Client: The target is an HPt domain-containing protein from Flavobacteriales, possibly just one domain of it: MEKLYSLDFVREMAGGNEEFVKQLLELFVQTVPESVDLINKHYANNDFDALGKEAHKLKSTISTVQIPSFIDKIKEMEEIGKTGTGLERLPVLMEEFNATIPKAVEQVKEEL

The starting nanobody, numbered sequentially rather than by an antibody scheme, is: EVQLVESGGGLVQAGGSLRLSCVASGIDDEEQNVAWYRQPPGNERDWVATIIIGIINYADSVKGRFTVSRDNAKNTLYLQMNSLEPEDTATYYCWDRDYLIWGQGTLVTVSS

The predicted pose of the binder on its target:
């Protein structure tokens, strides 16, 4: 199965420091599931402002491990929550979010 | 438009110190994936230090002498450079990974 993420950026910034890489991957694995849960909670409660804020926090984490299939979509989720426009896109984005991000977390766990 | 502006460069004698600043404008949120690079005269840009989702790493050549910090209220990234050596002579650039943008650079010259 093709990887949903890339460690090229993290490894470039590590400069051979494997502990730095490990710390980033551990942070990713520990924090992203919480963000997934929060985003789903906010969506279920129609709290789109909170959804957008959580998407904002997650955006940098997704960029760090370079999940190319979702980098633009997380930005769209953030913008929808911030502006309140484009809400009709959220059901599809949430389906794709829940299909992609948890799977990426499981793949990253295999690196640890 | 997002812009990064470096400052604080100048001429300093070996063993001296300088503090560089990188001010981000056009951004309403925190920068999460930022770095300092440097380009010695006639050479390619070299990575110096980074903050990636709150985790800091340094190139071996500057570890212990350089310190990265950030003031999120001012959208400012700092590089404190101590015990400067002539080999540290370079144009120093800040970079934001999420916005894919570089500053224009600030020149540091370390004389022997």
């Amino acid at each position: 199965m093709e990887k949903l993420y890339s460690l090229d950026f993290v490894r470039e910034m590590a400069g051979g420091n494997e502990e730095f890489v490990k710390q980033l991957l551990e942070l990713f694995v520990q924090t992203v599931p919480e963000s997934v849960d929060l985003i789903n909670k906010h969506y279920a409660n129609n709290d789109f402002d909170a959804l957008g804020k959580e998407a904002h926090k997650l955006k940098s984490t997704i960029s760090t491990v370079q999940i190319p299939s979702f980098i633009d979509k997380i930005k769209e989720m953030e913008e929808i929550g911030k502006t309140g426009t484009g809400l009709e896109r959220l059901p599809v984005l949430m389906e794709e979010f829940n299909a992609t991000i948890p799977k990426a977390v499981e793949q990253v766990k295999e690196e640890l | 438009e997002v812009q990064l502006v470096e400052s604080g460069g100048g001429l300093v004698q070996a063993g001296g110190s300088l503090r560089l600043s990188c001010v981000a404008s056009g951004i309403d949120d925190e920068e999460q994936n930022v770095a300092w690079y440097r380009q010695p005269p006639g050479n390619e840009r070299d990575w110096v230090a980074t903050i990636i989702i709150g985790i800091i790493n340094y190139a071996d050549s500057v570890k212990g002498r350089f310190t990265v910090s950030r003031d999120n209220a001012k959208n400012t990234l700092y590089l404190q450079m101590n015990s400067l050596e002539p080999e540290d002579t370079a144009t120093y650039y800040c970079w934001d990974r999420d916005y894919l943008i570089w500053g224009q650079g600030t020149l540091v010259t370390v004389s022997s």

Consultant: All the structures and outcomes here come from computation, not measurement.

Client: Is the E31Y/R97K variant a gain or a loss for binding?

Consultant: A predicted gain, so it becomes the running best. Neither glutamate nor tyrosine at binder position 31, in CDR1, holds a steady contact, while K97 in CDR3 lies against target F9 just as arginine does. Elsewhere, binder D28 gains a salt bridge to target K82, and binder D29 loses its hydrogen bond to target H56. Neither mutation can be credited alone.

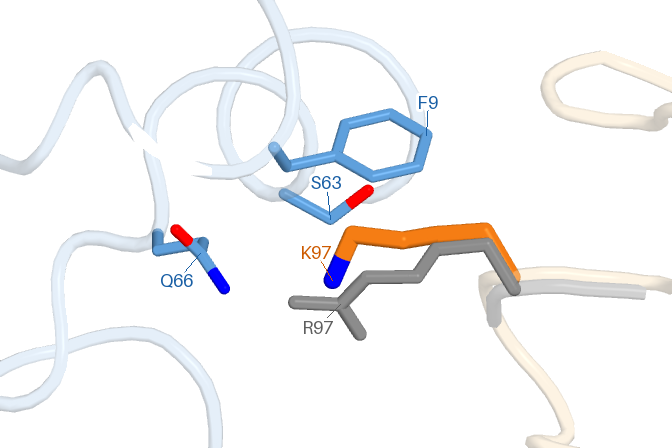
R97K beside target F9, S63 and Q66, with the old side chain gray, the new one orange and target residues blue. Throughout, dashed lines are the polar contacts of just the one model drawn; only those that persist from model to model count as bonds in the text.

Client: What is your estimate for E30D/I55S: does it strengthen, weaken or preserve binding?

Consultant: It weakens it greatly, by this estimate, and no reliable pose emerges. Binder E30 only grazes target H56, but I55 in CDR2 sits against target F20, Q23, L24 and L27. Putting a small polar serine on that mostly greasy patch is the likelier cause.

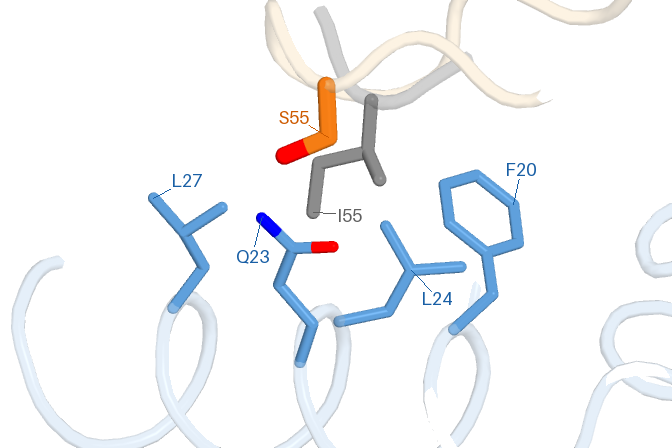
I55S with target F20, Q23, L24 and L27.

Client: Which direction does binding move with N57W/K97Y?

Consultant: Sharply downward in the prediction, with no dependable pose. Binder N57 in CDR2 hydrogen-bonds to target N17 and the backbone of M13 and A14, and also touches F20. A bulky tryptophan probably cannot reproduce the amide's network, though swapping K97 for a ring beside target F9 may contribute.

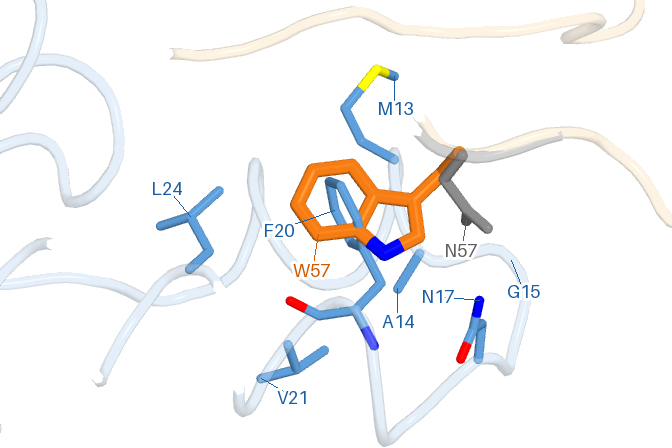
N57W, laid onto the earlier design's pose, with target M13, A14, G15, N17, F20, V21 and L24.

Client: Does W95L/K97N make the binder stick better?

Consultant: No, predicted binding is much worse. Both CDR3 residues contact target F9 in the running best; N97 still does, but the smaller L95 has no stable contact. In CDR2, binder T50 also loses target F20, and I53 loses T61 and T64. The large tryptophan ring may help seat the whole binding face.

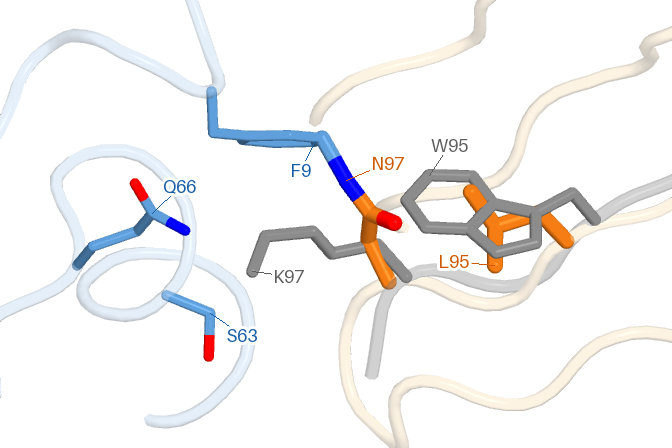
K97N and W95L with target F9, S63 and Q66.

Client: Is D29L/K97H a gain or a loss?

Consultant: A predicted loss. Binder D29 rests on target H56 and forms a salt bridge with K59; leucine does neither. H97 keeps the contact with target F9. CDR1 picks up contacts with target H56, K57 and S60 through E30 and Y31, but loses the D28 bridge to K82. With two lysine pairings gone and position 97 changed, the cause is hard to assign.

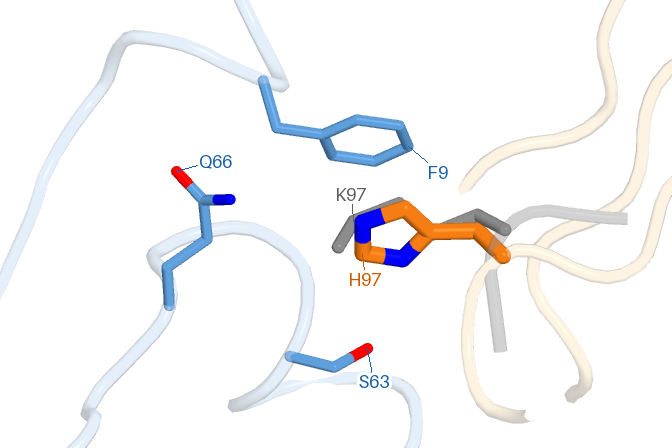
K97H with target F9, S63 and Q66.

Client: How do you estimate N33L/I53S/I55W affects binding?

Consultant: It weakens it severely, by this estimate, leaving the pose uncertain. Binder N33 hydrogen-bonds to target S63 and the S60 backbone, which a leucine side chain cannot do. Binder I53 covers target L24, L27, T61 and T64, and serine offers far less nonpolar surface. Tryptophan may also crowd the neighboring I55 site. Any of these could be responsible.

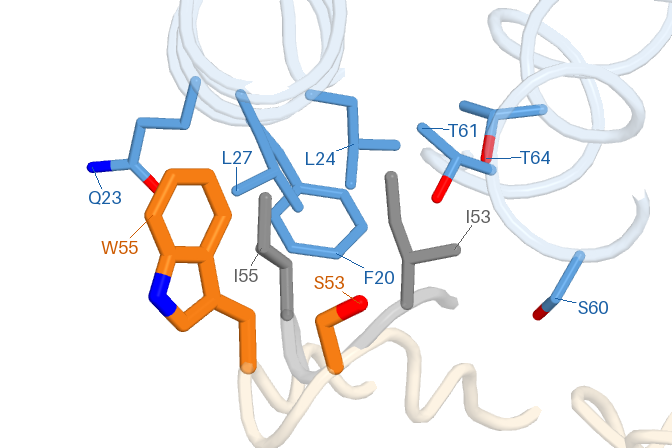
I55W and I53S with target F20, Q23, L24, L27, S60, T61 and T64.

Client: Which way does binding go with D29Q/I55Y?

Consultant: Far downward, as modelled. Binder Q29 gives up target H56 and K59. Y55 reaches the same four target residues as isoleucine, yet its binder neighbors slip: T50 from target F20, I53 from T61 and N57 from N17. The ring may keep its own contacts at the expense of the loop's fit.

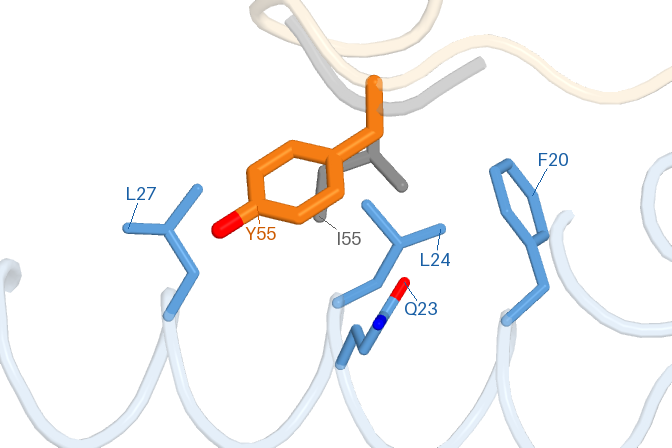
I55Y with target F20, Q23, L24 and L27.

Client: Does D28I/D98E help the binder stick?

Consultant: No, predicted binding stays roughly where it is, and the running best is unchanged. Binder I28 loses the salt bridge to target K82. In CDR3, D98 hydrogen-bonds to target S60 and S63, whereas the longer E98 only brushes K59 and K75. Binder D29 trades its K59 bridge for a hydrogen bond to H56, and Y31 engages target K57 and S60. The lost contacts seem dispensable or offset.

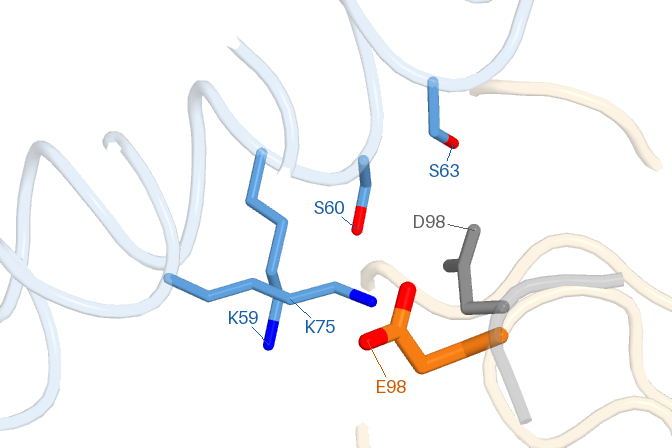
D98E with target K59, S60, S63 and K75.

Client: Would you call D29E/N33D/T50L a gain or a loss?

Consultant: A large predicted loss, without a trustworthy pose. Binder E29 keeps the charge that pairs with target K59, but adds length. Aspartate at 33 lacks the amide hydrogen that asparagine can donate to the target's S60 backbone, and leucine adds bulk where T50 meets target M13 and F20. Those two look riskier, though neither is isolated.

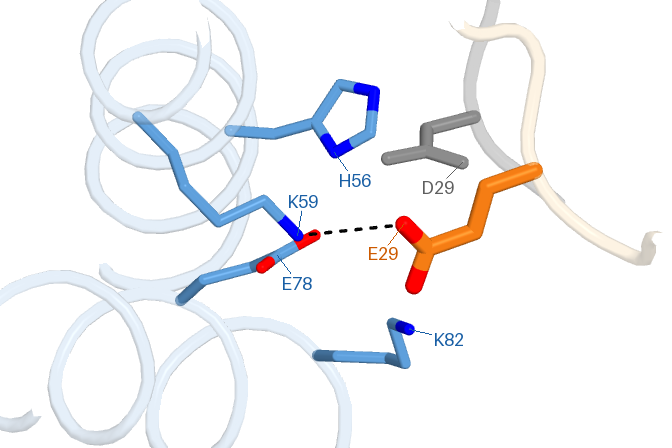
D29E with target H56, K59, E78 and K82.

Client: Does D29N/I53V/N57I strengthen, weaken or preserve binding?

Consultant: It weakens it greatly, by this estimate, and the binder has no convincing placement. N29 removes the charge facing target K59, and V53 shortens a side chain lying on target L24 and L27. Isoleucine at 57 cannot make asparagine's side-chain hydrogen bonds around target M13, A14 and N17, plausibly the most serious change.

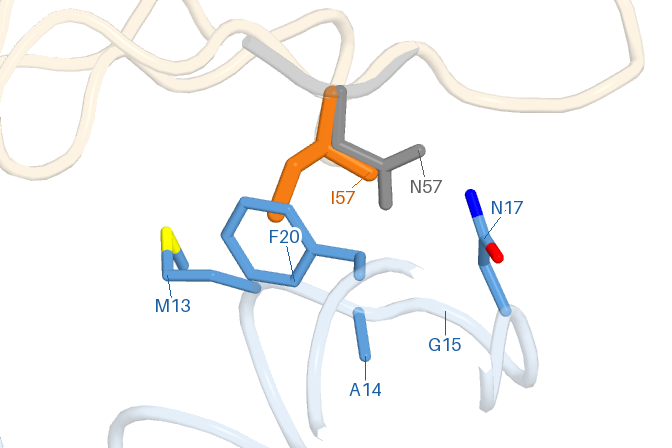
N57I, laid onto the earlier design's pose, with target M13, A14, G15, N17 and F20.

Client: Where does binding move with E30Y/W95Y?

Consultant: Downward, in the prediction. Binder position 30 only skims target H56 with either residue. Y95 fails to hold tryptophan's contact with target F9, as leucine does, suggesting that a smaller ring is not enough. The salt bridges from binder D28 and D29 to target K82 and K59 also disappear.

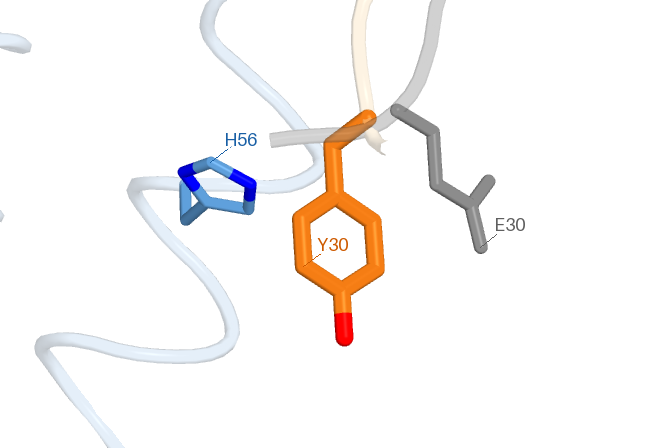
E30Y with target H56.

Client: Does I52L/D98E make the binder stick better?

Consultant: Yes, predicted binding improves, and this is the new running best. In CDR2, L52 keeps isoleucine's contacts with target F9, M13, F20 and L24 but lets go of T64. Binder E98 retains the hydrogen bond to target S63 and drops the one to S60, which binder I53 now touches. Leucine's different branching may suit this hydrophobic cluster, since D98E with D28I is a wash, but I52L is never seen alone.

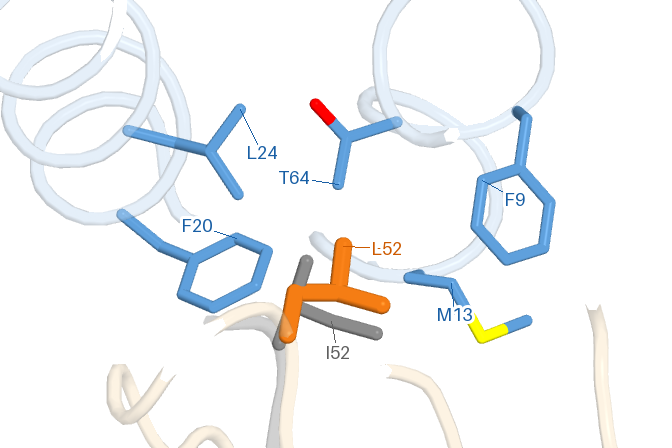
I52L with target F9, M13, F20, L24 and T64.

Client: Is D29F/I56T/L100P a gain or a loss?

Consultant: A predicted gain, and all three mutations carry into the running best. Binder F29 has no steady contact, giving up target H56 and K59 but also removing a negative charge near target E78. The backbones of binder D28 and E30 now hydrogen-bond to H56, and Y31 lies against target K57. Binder position 56 still just grazes target F20, and position 100 has no lasting contact before or after. Charge relief or loop shape might help, but other uncharged residues at 29 appear in losing variants, so the contacts leave this unexplained.

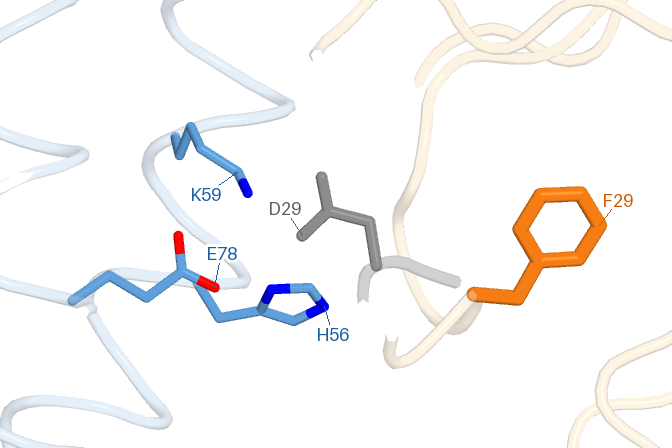
D29F with target H56, K59 and E78.

Client: What is your best estimate for N33T/E98H?

Consultant: Much weaker binding, by this estimate, with no settled pose. Threonine may be too short to replace the hydrogen bond from binder N33 to the target's S60 backbone. In the running best, E98 lies against target K59 and hydrogen-bonds to S63 and, through a backbone contact, K75. Histidine removes a negative charge that probably suits those lysines.

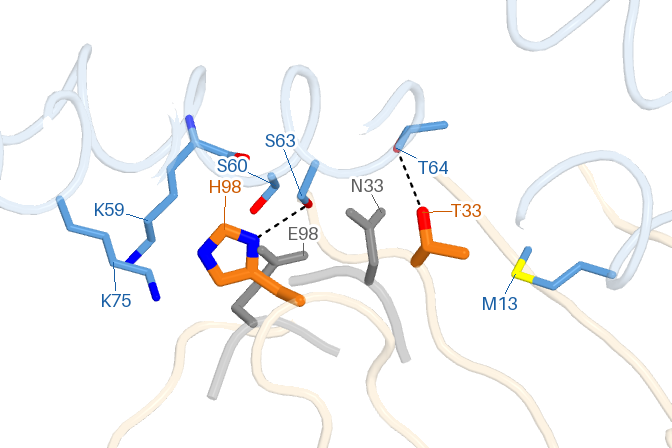
E98H and N33T with target M13, K59, S60, S63, T64 and K75.

Client: Which direction does Y31R/L52Y/I55F take binding?

Consultant: Steeply downward, as computed, and the pose is unreliable. Arginine brings a positive charge to where binder Y31 rests on target K57. Meanwhile, two rings replace L52 and I55, which share target F20 and L24. Repulsion and crowding are both plausible.

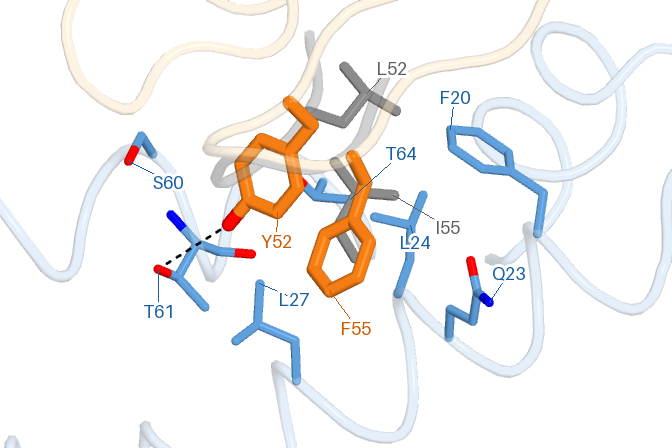
L52Y and I55F with target F20, Q23, L24, L27, S60, T61 and T64.

Client: Does Y31R/N33F/N57H improve sticking?

Consultant: No, predicted binding is far worse, with no credible pose. Arginine again replaces the tyrosine beside target K57, and binder F33 has no side-chain donor for the target's S60 backbone. Histidine can hydrogen-bond, but its ring probably cannot match N57's geometry against target M13, A14 and N17.

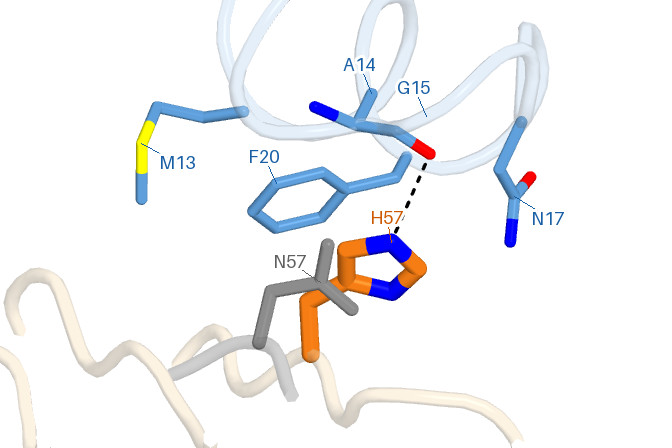
N57H with target M13, A14, G15, N17 and F20.

Client: Is L52P/I55V a gain or a loss?

Consultant: A large predicted loss. Binder P52 keeps target F20 and L24 but loses F9 and M13, while V55 no longer reaches L27. Binder N57 also loses its packing against target N17. The smaller side chains seem to underfill the hydrophobic patch, and proline may distort CDR2.

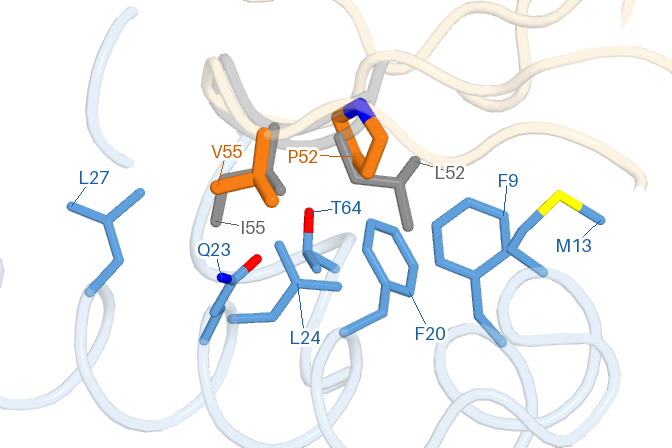
I55V and L52P with target F9, M13, F20, Q23, L24, L27 and T64.

Client: Which design is best overall?

Consultant: The one carrying D29F/E31Y/I52L/I56T/R97K/D98E/L100P. Its predicted binding is far better than the start's, and its interface is modelled with confidence: EVQLVESGGGLVQAGGSLRLSCVASGIDFEYQNVAWYRQPPGNERDWVATILIGITNYADSVKGRFTVSRDNAKNTLYLQMNSLEPEDTATYYCWDKEYPIWGQGTLVTVSS

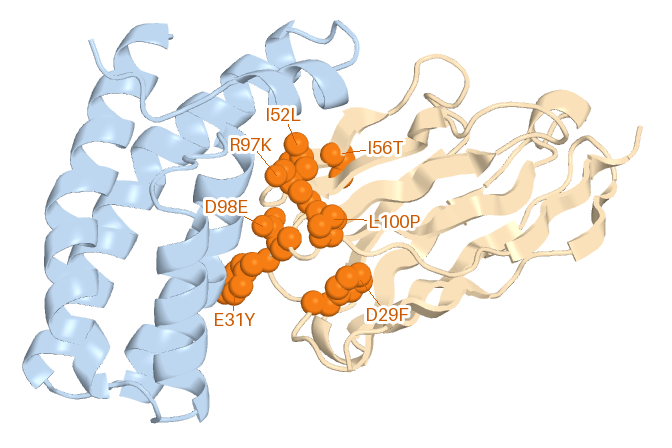
The final complex, with the target pale blue, the binder pale orange and side chains that differ from the start as orange spheres.

Client: What does this target want from a binder?

Consultant: The predictions favor well-fitted hydrophobic side chains over target F9, M13, F20, L24 and L27. Binder L52, I53 and I55 supply the middle of that cover, with W47 and T50 on M13, and W95 and K97 on F9.

Around it, they favor precise polar partners: binder N57 for target N17 and the M13 and A14 backbone, N33 for the S60 backbone, K97 for S63, and an acid at 98 near S63, K59 and K75. CDR1 can reach target H56 through its backbone and K57 through Y31, and its salt bridges appear optional.

They disfavor aromatic or smaller residues at binder 52 and 55, shrinking I53 or W95, and replacing N33 or N57. Every variant changes several positions, so these preferences are inferred from recurring patterns.